The target was the tellurite resistance protein TerB from Hungatella.

Target sequence: MAVKDDYVMRMIKDMARVLARLILGKDDINYVLPEDEEFTVIDNLYKKLITMADAGQINEAENILLDELEDRSSEYFEMAASFYLHLNEYDDEFLDSHQYSREEINEGIEHLGKEFGVDLGGAEKWI

Starting minibinder sequence: NEEVEEVLRKVDELADELFDLISNGPNEKEIIEILQKIEKLQRIIEEVMEGEEDDEEDIEFMKFAREYLIRLVKVLIIMYRRQ

Folding the sequences together gives this model.
Amino acid sequence: MAVKDDYVMRMIKDMARVLARLILGKDDINYVLPEDEEFTVIDNLYKKLITMADAGQINEAENILLDELEDRSSEYFEMAASFYLHLNEYDDEFLDSHQYSREEINEGIEHLGKEFGVDLGGAEKWI
Amino acid sequence: NEEVEEVLRKVDELADELFDLISNGPNEKEIIEILQKIEKLQRIIEEVMEGEEDDEEDIEFMKFAREYLIRLVKVLIIMYRRQ
Repeated sequence: MAVKDDYVMRMIKDMARVLARLILGKDDINYVLPEDEEFTVIDNLYKKLITMADAGQINEAENILLDELEDRSSEYFEMAASFYLHLNEYDDEFLDSHQYSREEINEGIEHLGKEFGVDLGGAEKWI
Repeated sequence: NEEVEEVLRKVDELADELFDLISNGPNEKEIIEILQKIEKLQRIIEEVMEGEEDDEEDIEFMKFAREYLIRLVKVLIIMYRRQ
């Protein structure tokens, strides 16, 4: 059980990493809230969303994130990816108890990539 | 459960190879070779799923691992086309 959970969490992290490479030209997602600088609008949104998710309002936080996706900036992409990586750090019990799942994290990252021009869905057509 | 662990090890090894190619920029020959390895592993995954004791958790995990590898191949192809 723990071995399979570790693999799934790593595979999700790997997907975020490859999207960062394709969309941002970066090796990984490196979004962190600033320590010595004022928060931007994106920083305030991220703080709100992770606060909601930590309190168990995971689906509600995700809905807000998706409603704001019209901001197609690279900064928004990196923040949104970091949100899903934050969700990926929760254990399965926490996710399940709040009507969410690790599969939904994977789907969210895939959808995020698609919205930014990278469609990794439809895998069966390749093999 | 030992068959699932063996598949995990093979998935991990192949993912490492895919990331190396993604990092270094693959040529067409390398893409063909990795696709052949992926096809072979896909058949192994399907055989393990058929022979499994109908453990839904193991089956869902195997499907997730299969999709993960295919997505890495898509990334590799996208990067190759951008060269």

All structures, and all judgments of whether a substitution raised, lowered or preserved binding, were computed rather than measured.

## Arg82→Met

For predicted binding to the target, Arg82→Met was harmful. Arg82, on the binder's third helix, had formed a hydrogen bond to the backbone of target Leu22, whereas methionine found no lasting partner. Its side chain cannot donate such a bond, which probably explained the loss. The starting design was retained.

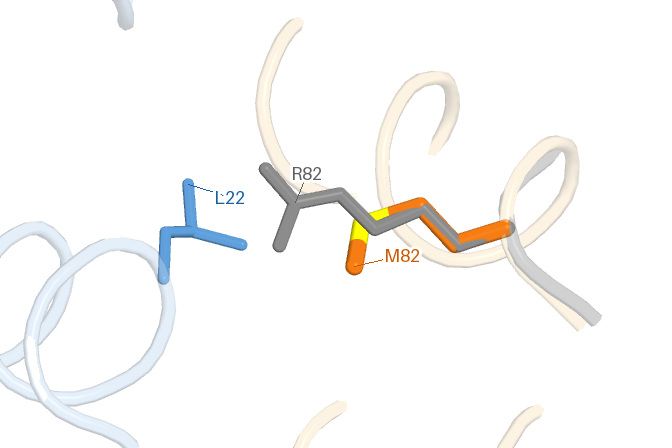
Arg82→Met beside target Leu22, with the old side chain in gray, the new one in orange and the target in blue. Only one of the repeated predictions is pictured each time, with dashes for its possible hydrogen bonds; some don't hold up in repeat predictions, and the text doesn't count them.

## Phe19→Leu

After Phe19→Leu, the predicted affinity was about the same. On the first helix, Phe19 had rested against target Asp14, Arg17 and Val18, while leucine reached only Asp14. A new backbone hydrogen bond between binder Ser23 and target Arg21 may have compensated. The ring appeared dispensable, but the substitution was not kept.

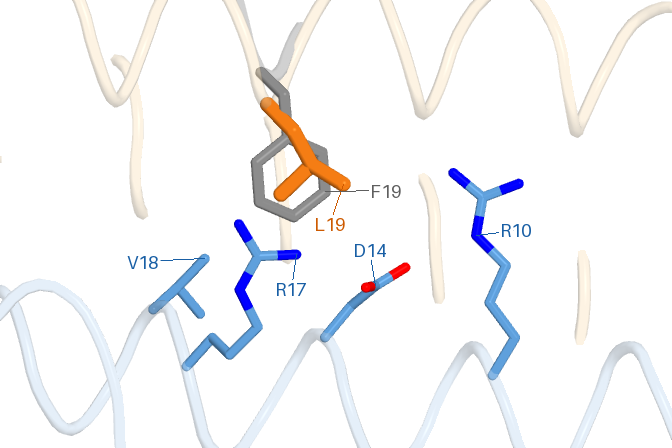
Phe19→Leu with target Arg10, Asp14, Arg17 and Val18.

## Val4→Asp and Leu8→Trp

Under Val4→Asp and Leu8→Trp, both on the first helix, modelled binding was worse. Aspartate lost valine's marginal contact with target Lys4, and tryptophan lay against target Tyr7 as leucine had. Binder Phe61 separated from target Val8, and binder Phe64 from target Met11 and Asn106. The bulky indole may have displaced this packing, although neither substitution was tested alone. Both were discarded.

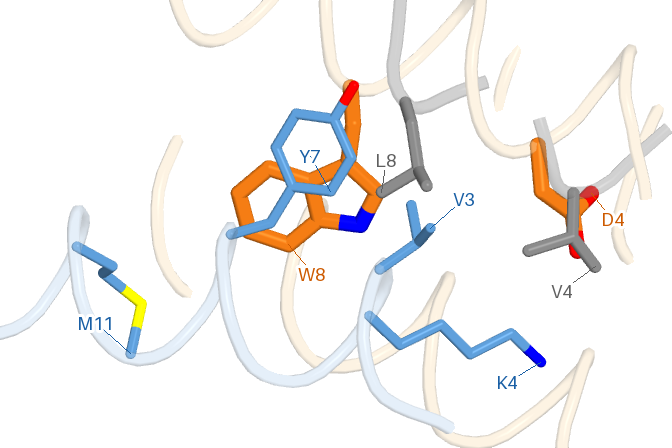
Val4→Asp and Leu8→Trp with target Val3, Lys4, Tyr7 and Met11.

## Phe64→Ile and Arg81→Ser

The mutant carrying Phe64→Ile and Arg81→Ser on the third helix was a weaker predicted binder than the best design so far. Phe64 had nestled among target Val8, Met11, Ile12 and Asn106, of which isoleucine kept only Val8 and Met11. Serine gave up a glancing contact with target Trp126. Poorer filling of the largely hydrophobic site at position 64 was a plausible cause, and the pair was dropped.

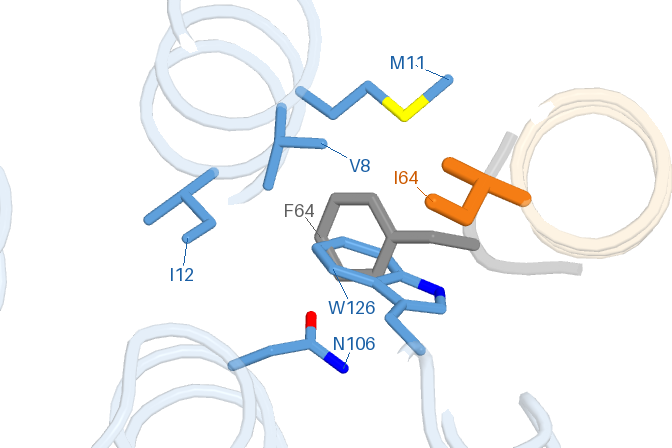
Phe64→Ile with target Val8, Met11, Ile12, Asn106 and Trp126.

## Phe64→Met

With Phe64→Met, computed binding got worse. Methionine touched only target Val8, leaving Met11, Ile12 and Asn106, and binder Tyr68 lost contact with target Met15. This single substitution, also rejected, suggested that hydrophobicity alone was insufficient and that the site suited a broad, rigid ring.

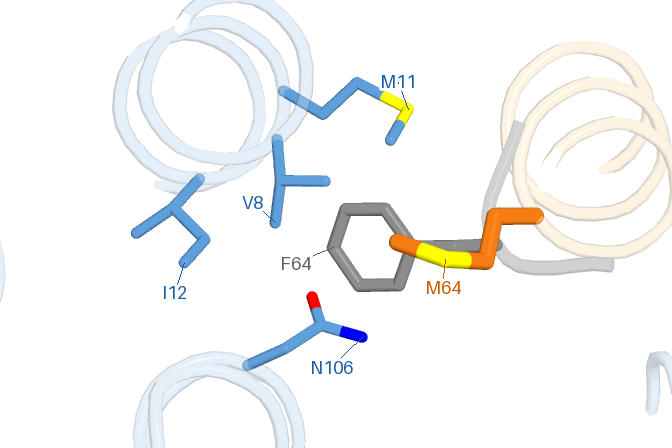
Phe64→Met with target Val8, Met11, Ile12 and Asn106.

## Ile38→Leu and Ala65→Lys

When Ile38→Leu and Ala65→Lys were introduced into the best design so far, predicted binding was weakened. Position 38, on the second helix, lay outside the interface. On the third helix, Ala65 had grazed target Met11, whereas lysine reached target Tyr7, from which binder Leu8 and Asp12 withdrew. The long, charged side chain may have intruded on the packing around that ring. Neither change was kept.

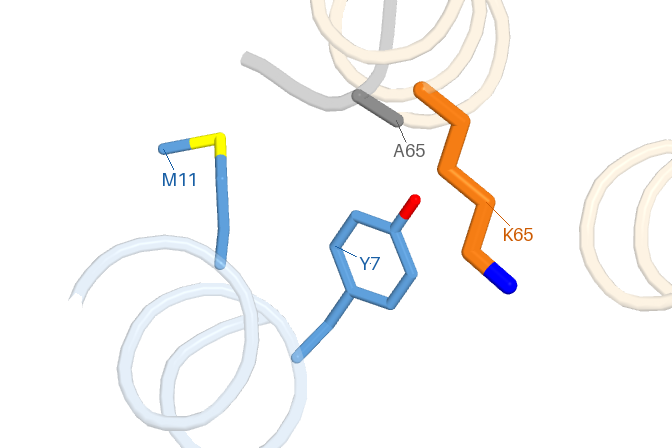
Ala65→Lys with target Tyr7 and Met11.

## Asp12→Arg and Phe61→Trp

For modelled binding, Asp12→Arg together with Phe61→Trp was detrimental. On the first helix, Asp12 had formed a salt bridge with target Arg10; arginine paired with target Asp6 instead but placed a positive charge beside Arg10. On the third helix, tryptophan kept the contacts of Phe61 with target Lys4 and Val8 but lost Tyr7. Repulsion, added bulk or both could have been responsible, and the mutant was set aside.

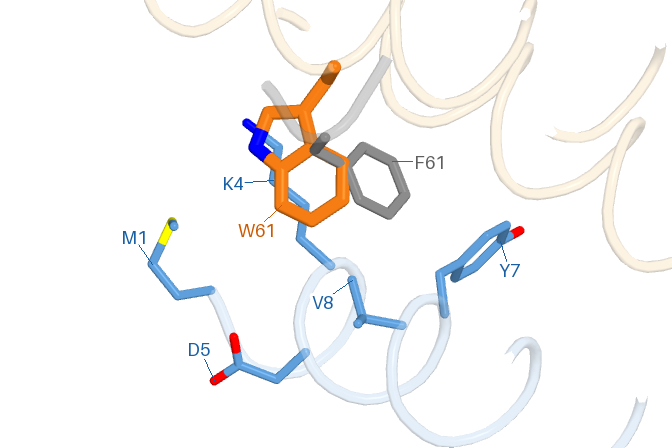
Phe61→Trp with target Met1, Lys4, Asp5, Tyr7 and Val8.

## Val75→Ile

After Val75→Ile, the predicted affinity was much lower. Both side chains, on the third helix, met target Val18, Leu22 and Leu120. However, binder Ile78 and Arg82 lost their respective packing and hydrogen bond with target Leu22, and binder Tyr68 no longer packed against target Asp14. Valine, which was retained, probably fitted so closely that an extra methylene group pushed its neighbours off the target.

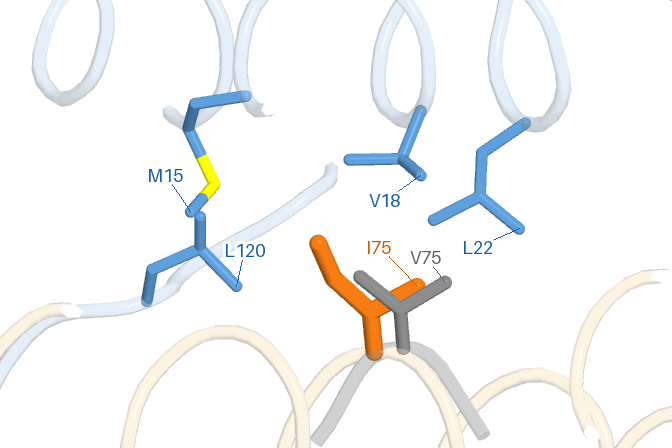
Val75→Ile with target Met15, Val18, Leu22 and Leu120.

## Val11→Phe

Under Val11→Phe, computed binding was worse. This first-helix valine had only brushed target Met11, and phenylalanine gained a contact with target Tyr7. Meanwhile, the salt bridge from binder Asp58 to target Lys4 disappeared, and binder Phe61 and Phe64 lost target Val8 and Asn106, respectively. The added ring seemed to disrupt more than it contributed and was not adopted.

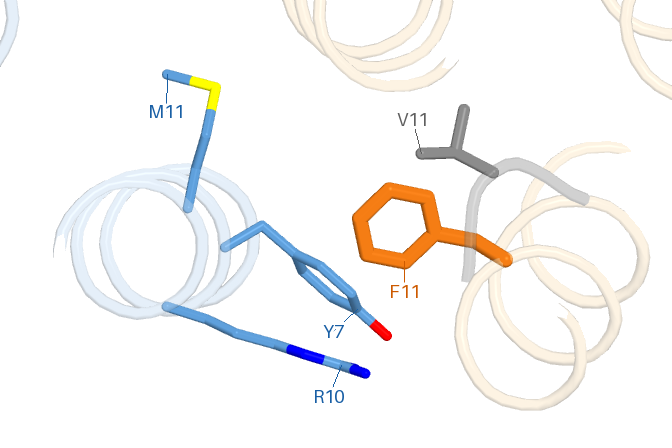
Val11→Phe with target Tyr7, Arg10 and Met11.

## Phe61→Met and Ile70→Thr

The mutant combining Phe61→Met and Ile70→Thr was predicted to bind more weakly than the best design so far. Methionine touched target Val3 in place of Val8, and threonine lost the hydrophobic contacts that Ile70, on the third helix, had made with target Ala123 and Ile127. The binder also shifted on the target, with its Glu60 replacing Asp58 as the partner of target Lys4. The loss could not be assigned to either substitution, and both were dropped.

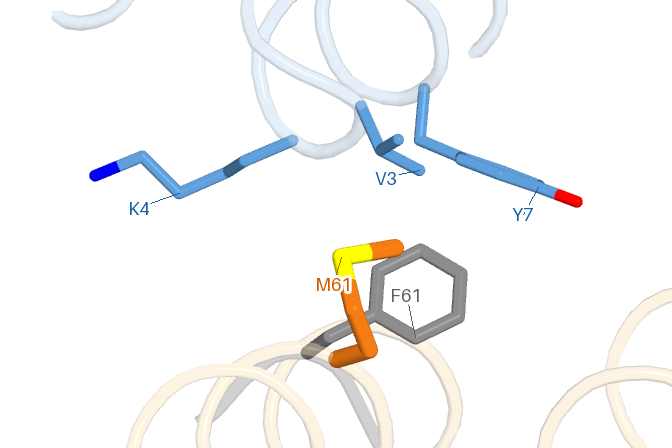
Phe61→Met with target Val3, Lys4 and Tyr7, the old binder superimposed on the new pose.

## Ile22→Met and Ser23→Lys

With Ile22→Met and Ser23→Lys on the first helix, predicted binding got better. Binder Ile22 had touched only target Arg21, whereas methionine also reached target Val18 and Leu22 and made a backbone hydrogen bond to Arg21. Lysine lay along Arg21, which serine had scarcely reached, although it approached the like charge of target Arg17. The wider hydrophobic contact may have outweighed both this repulsion and the lost hydrogen bond between binder Tyr68 and target Asp14. The substitutions were not tested separately, and together they gave the new best design so far.

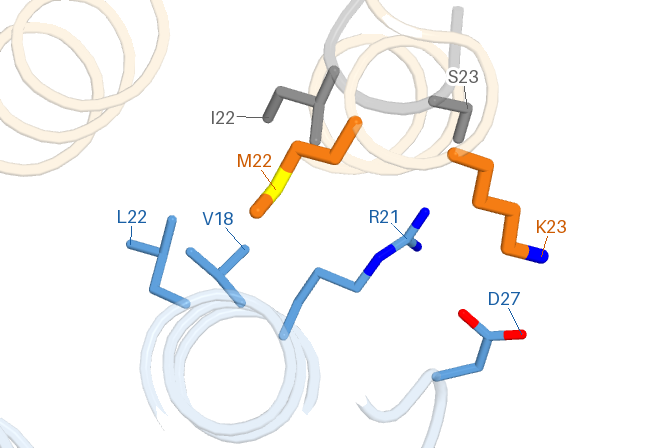
Ile22→Met and Ser23→Lys with target Val18, Arg21, Leu22 and Asp27.

## Phe19→Val

When Phe19→Val was introduced into that design, modelled binding was improved. Phe19 had here contacted target Arg17, Val18 and Asp27, while valine touched only Asp14. Binder Asp12 and Ala15 settled against target Arg10 and Asp14, respectively, and binder Lys74 gained a hydrogen bond to the backbone of target Leu120. A smaller side chain may have let the helices seat more closely. Since leucine had been neutral earlier, the benefit might have depended on valine's shape or on the neighbouring Met22 and Lys23. This mutant became the best design so far.

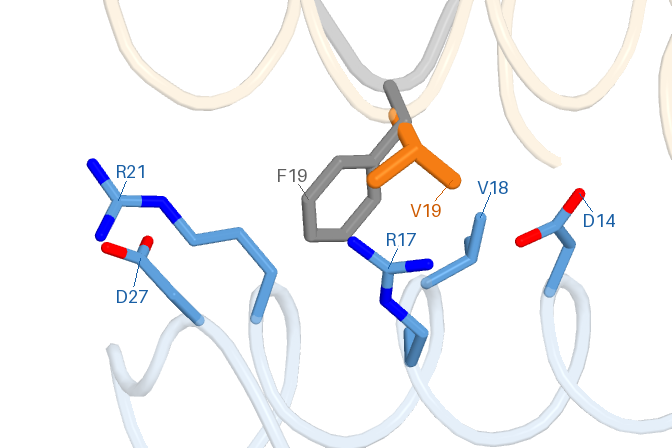
Phe19→Val with target Asp14, Arg17, Val18, Arg21 and Asp27.

## Leu8→Ala and Phe64→Met

For predicted binding, Leu8→Ala with Phe64→Met was very harmful. Alanine kept target Tyr7 but lost Lys4, and methionine again held only target Val8, giving up Met11, Ile12 and Asn106. Thinning the packing on both binding helices at once probably explained the size of the loss. The pair was rejected.

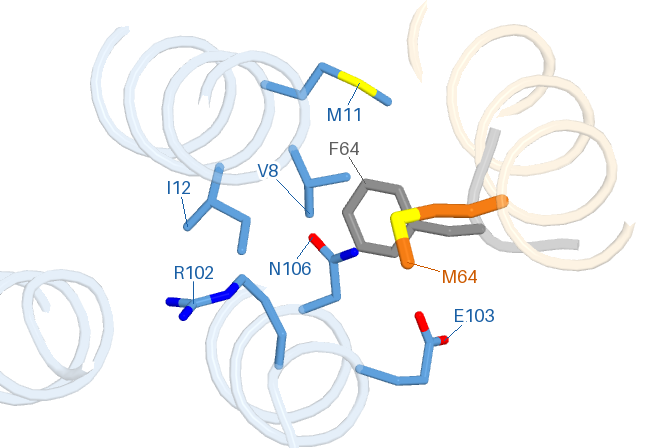
Phe64→Met with target Val8, Met11, Ile12, Arg102, Glu103 and Asn106.

## Tyr68→Phe

After Tyr68→Phe on the third helix, the computed affinity was essentially the same. Phenylalanine preserved the contacts with target Met11 and Met15 but lacked tyrosine's hydrogen bond to the Met11 backbone. The ring therefore seemed to matter more than the hydroxyl, consistent with the favourable packing of aromatic groups against methionine. Tyrosine was retained.

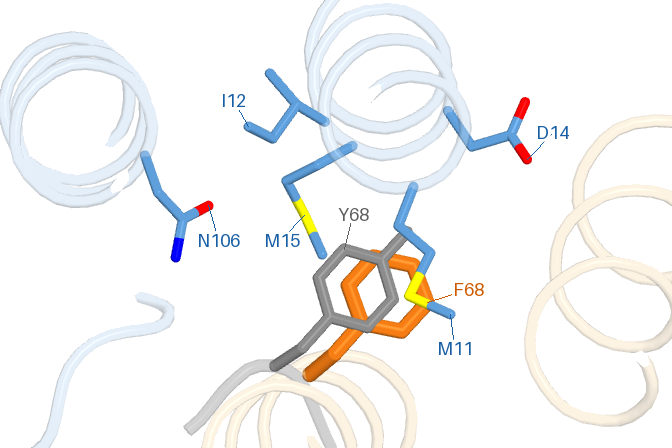
Tyr68→Phe with target Met11, Ile12, Asp14, Met15 and Asn106.

## Lys23→Glu and Phe64→Ile

Under Lys23→Glu and Phe64→Ile, predicted binding was far worse. Glutamate turned the repulsion with target Arg17 into a salt bridge but came close to the negative charge of target Asp27. Isoleucine touched target Met11 and Trp126, having lost Val8, Ile12 and Asn106. The result agreed with the other replacements of Phe64, although glutamate may also have contributed. Neither was carried forward.

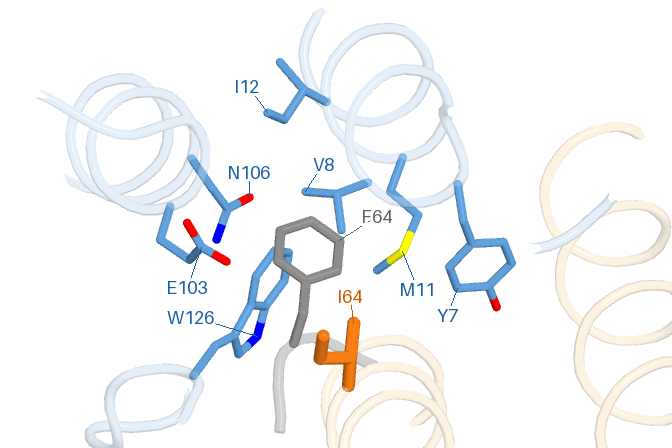
Phe64→Ile with nearby target residues, including Val8, Met11, Ile12, Asn106 and Trp126.

## Ile32→Lys

The Ile32→Lys mutant, built from the best design so far, was predicted to be neither stronger nor weaker. On the second helix, neither side chain engaged the target, which probably explained why the added charge was tolerated. The substitution was not kept.

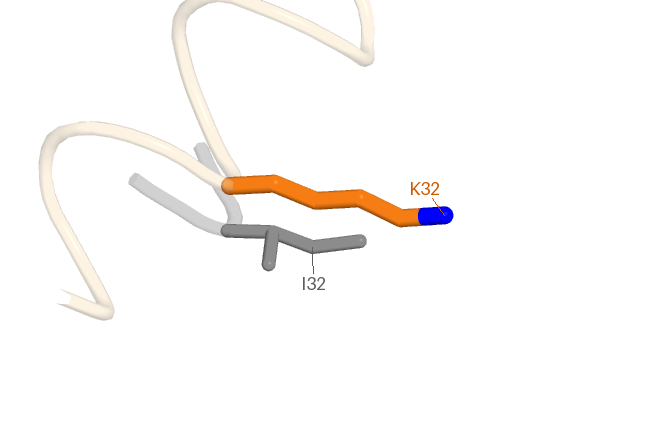
Ile32→Lys, with no target residue near enough to be drawn.

## Leu8→Ala

With Leu8→Ala alone, modelled binding got worse. Alanine still touched target Tyr7 but no longer reached Lys4. Binder Glu5 also lost target Lys4, and binder Asp12 lost its packing against target Arg10 and Met11. Leucine thus appeared to support the fit of this stretch of the first helix, and it stayed in place.

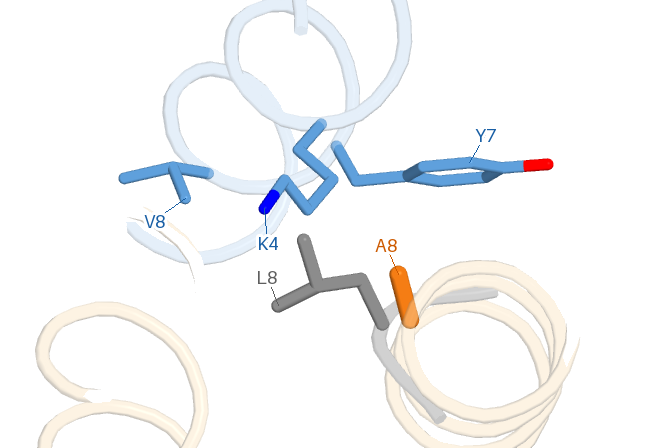
Leu8→Ala with target Lys4, Tyr7 and Val8.

## The final design and the preferences of TerB

The best design overall carried Phe19→Val, Ile22→Met and Ser23→Lys. It was predicted to bind far better than the starting design, and its interface was modelled with confidence.

Final sequence: NEEVEEVLRKVDELADELVDLMKNGPNEKEIIEILQKIEKLQRIIEEVMEGEEDDEEDIEFMKFAREYLIRLVKVLIIMYRRQ

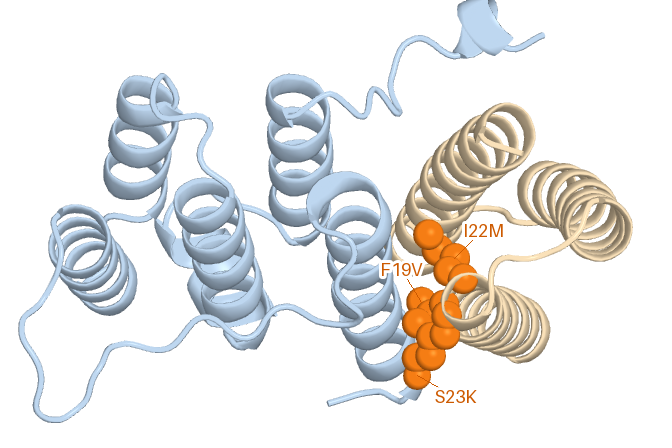
The final complex, with the target in pale blue, the binder in pale orange and the side chains that differ from the start as orange spheres.

The predictions favoured a binder whose third helix closely matched the hydrophobic face running from target Val8 to Leu22. They preferred phenylalanine at binder position 64, valine at 75 and arginine at 82, and accepted either tyrosine or phenylalanine at 68. Phenylalanine also seemed preferable at 61, although it was replaced only in double mutants. Around this core, binder Asp12, Asp58 and Arg71 formed salt bridges with target Arg10, Lys4 and Glu110, respectively.

On the first helix, the predictions favoured leucine at 8, against target Lys4 and Tyr7, and the combination of a compact valine at 19 with methionine at 22 and lysine at 23. They disfavoured removing the ring at 64, shortening Leu8, losing the hydrogen bond from Arg82 and even slightly enlarging Val75. Mutants that placed larger side chains near target Tyr7 also fared worse, suggesting that a new contact was of little value when it disturbed the existing packing.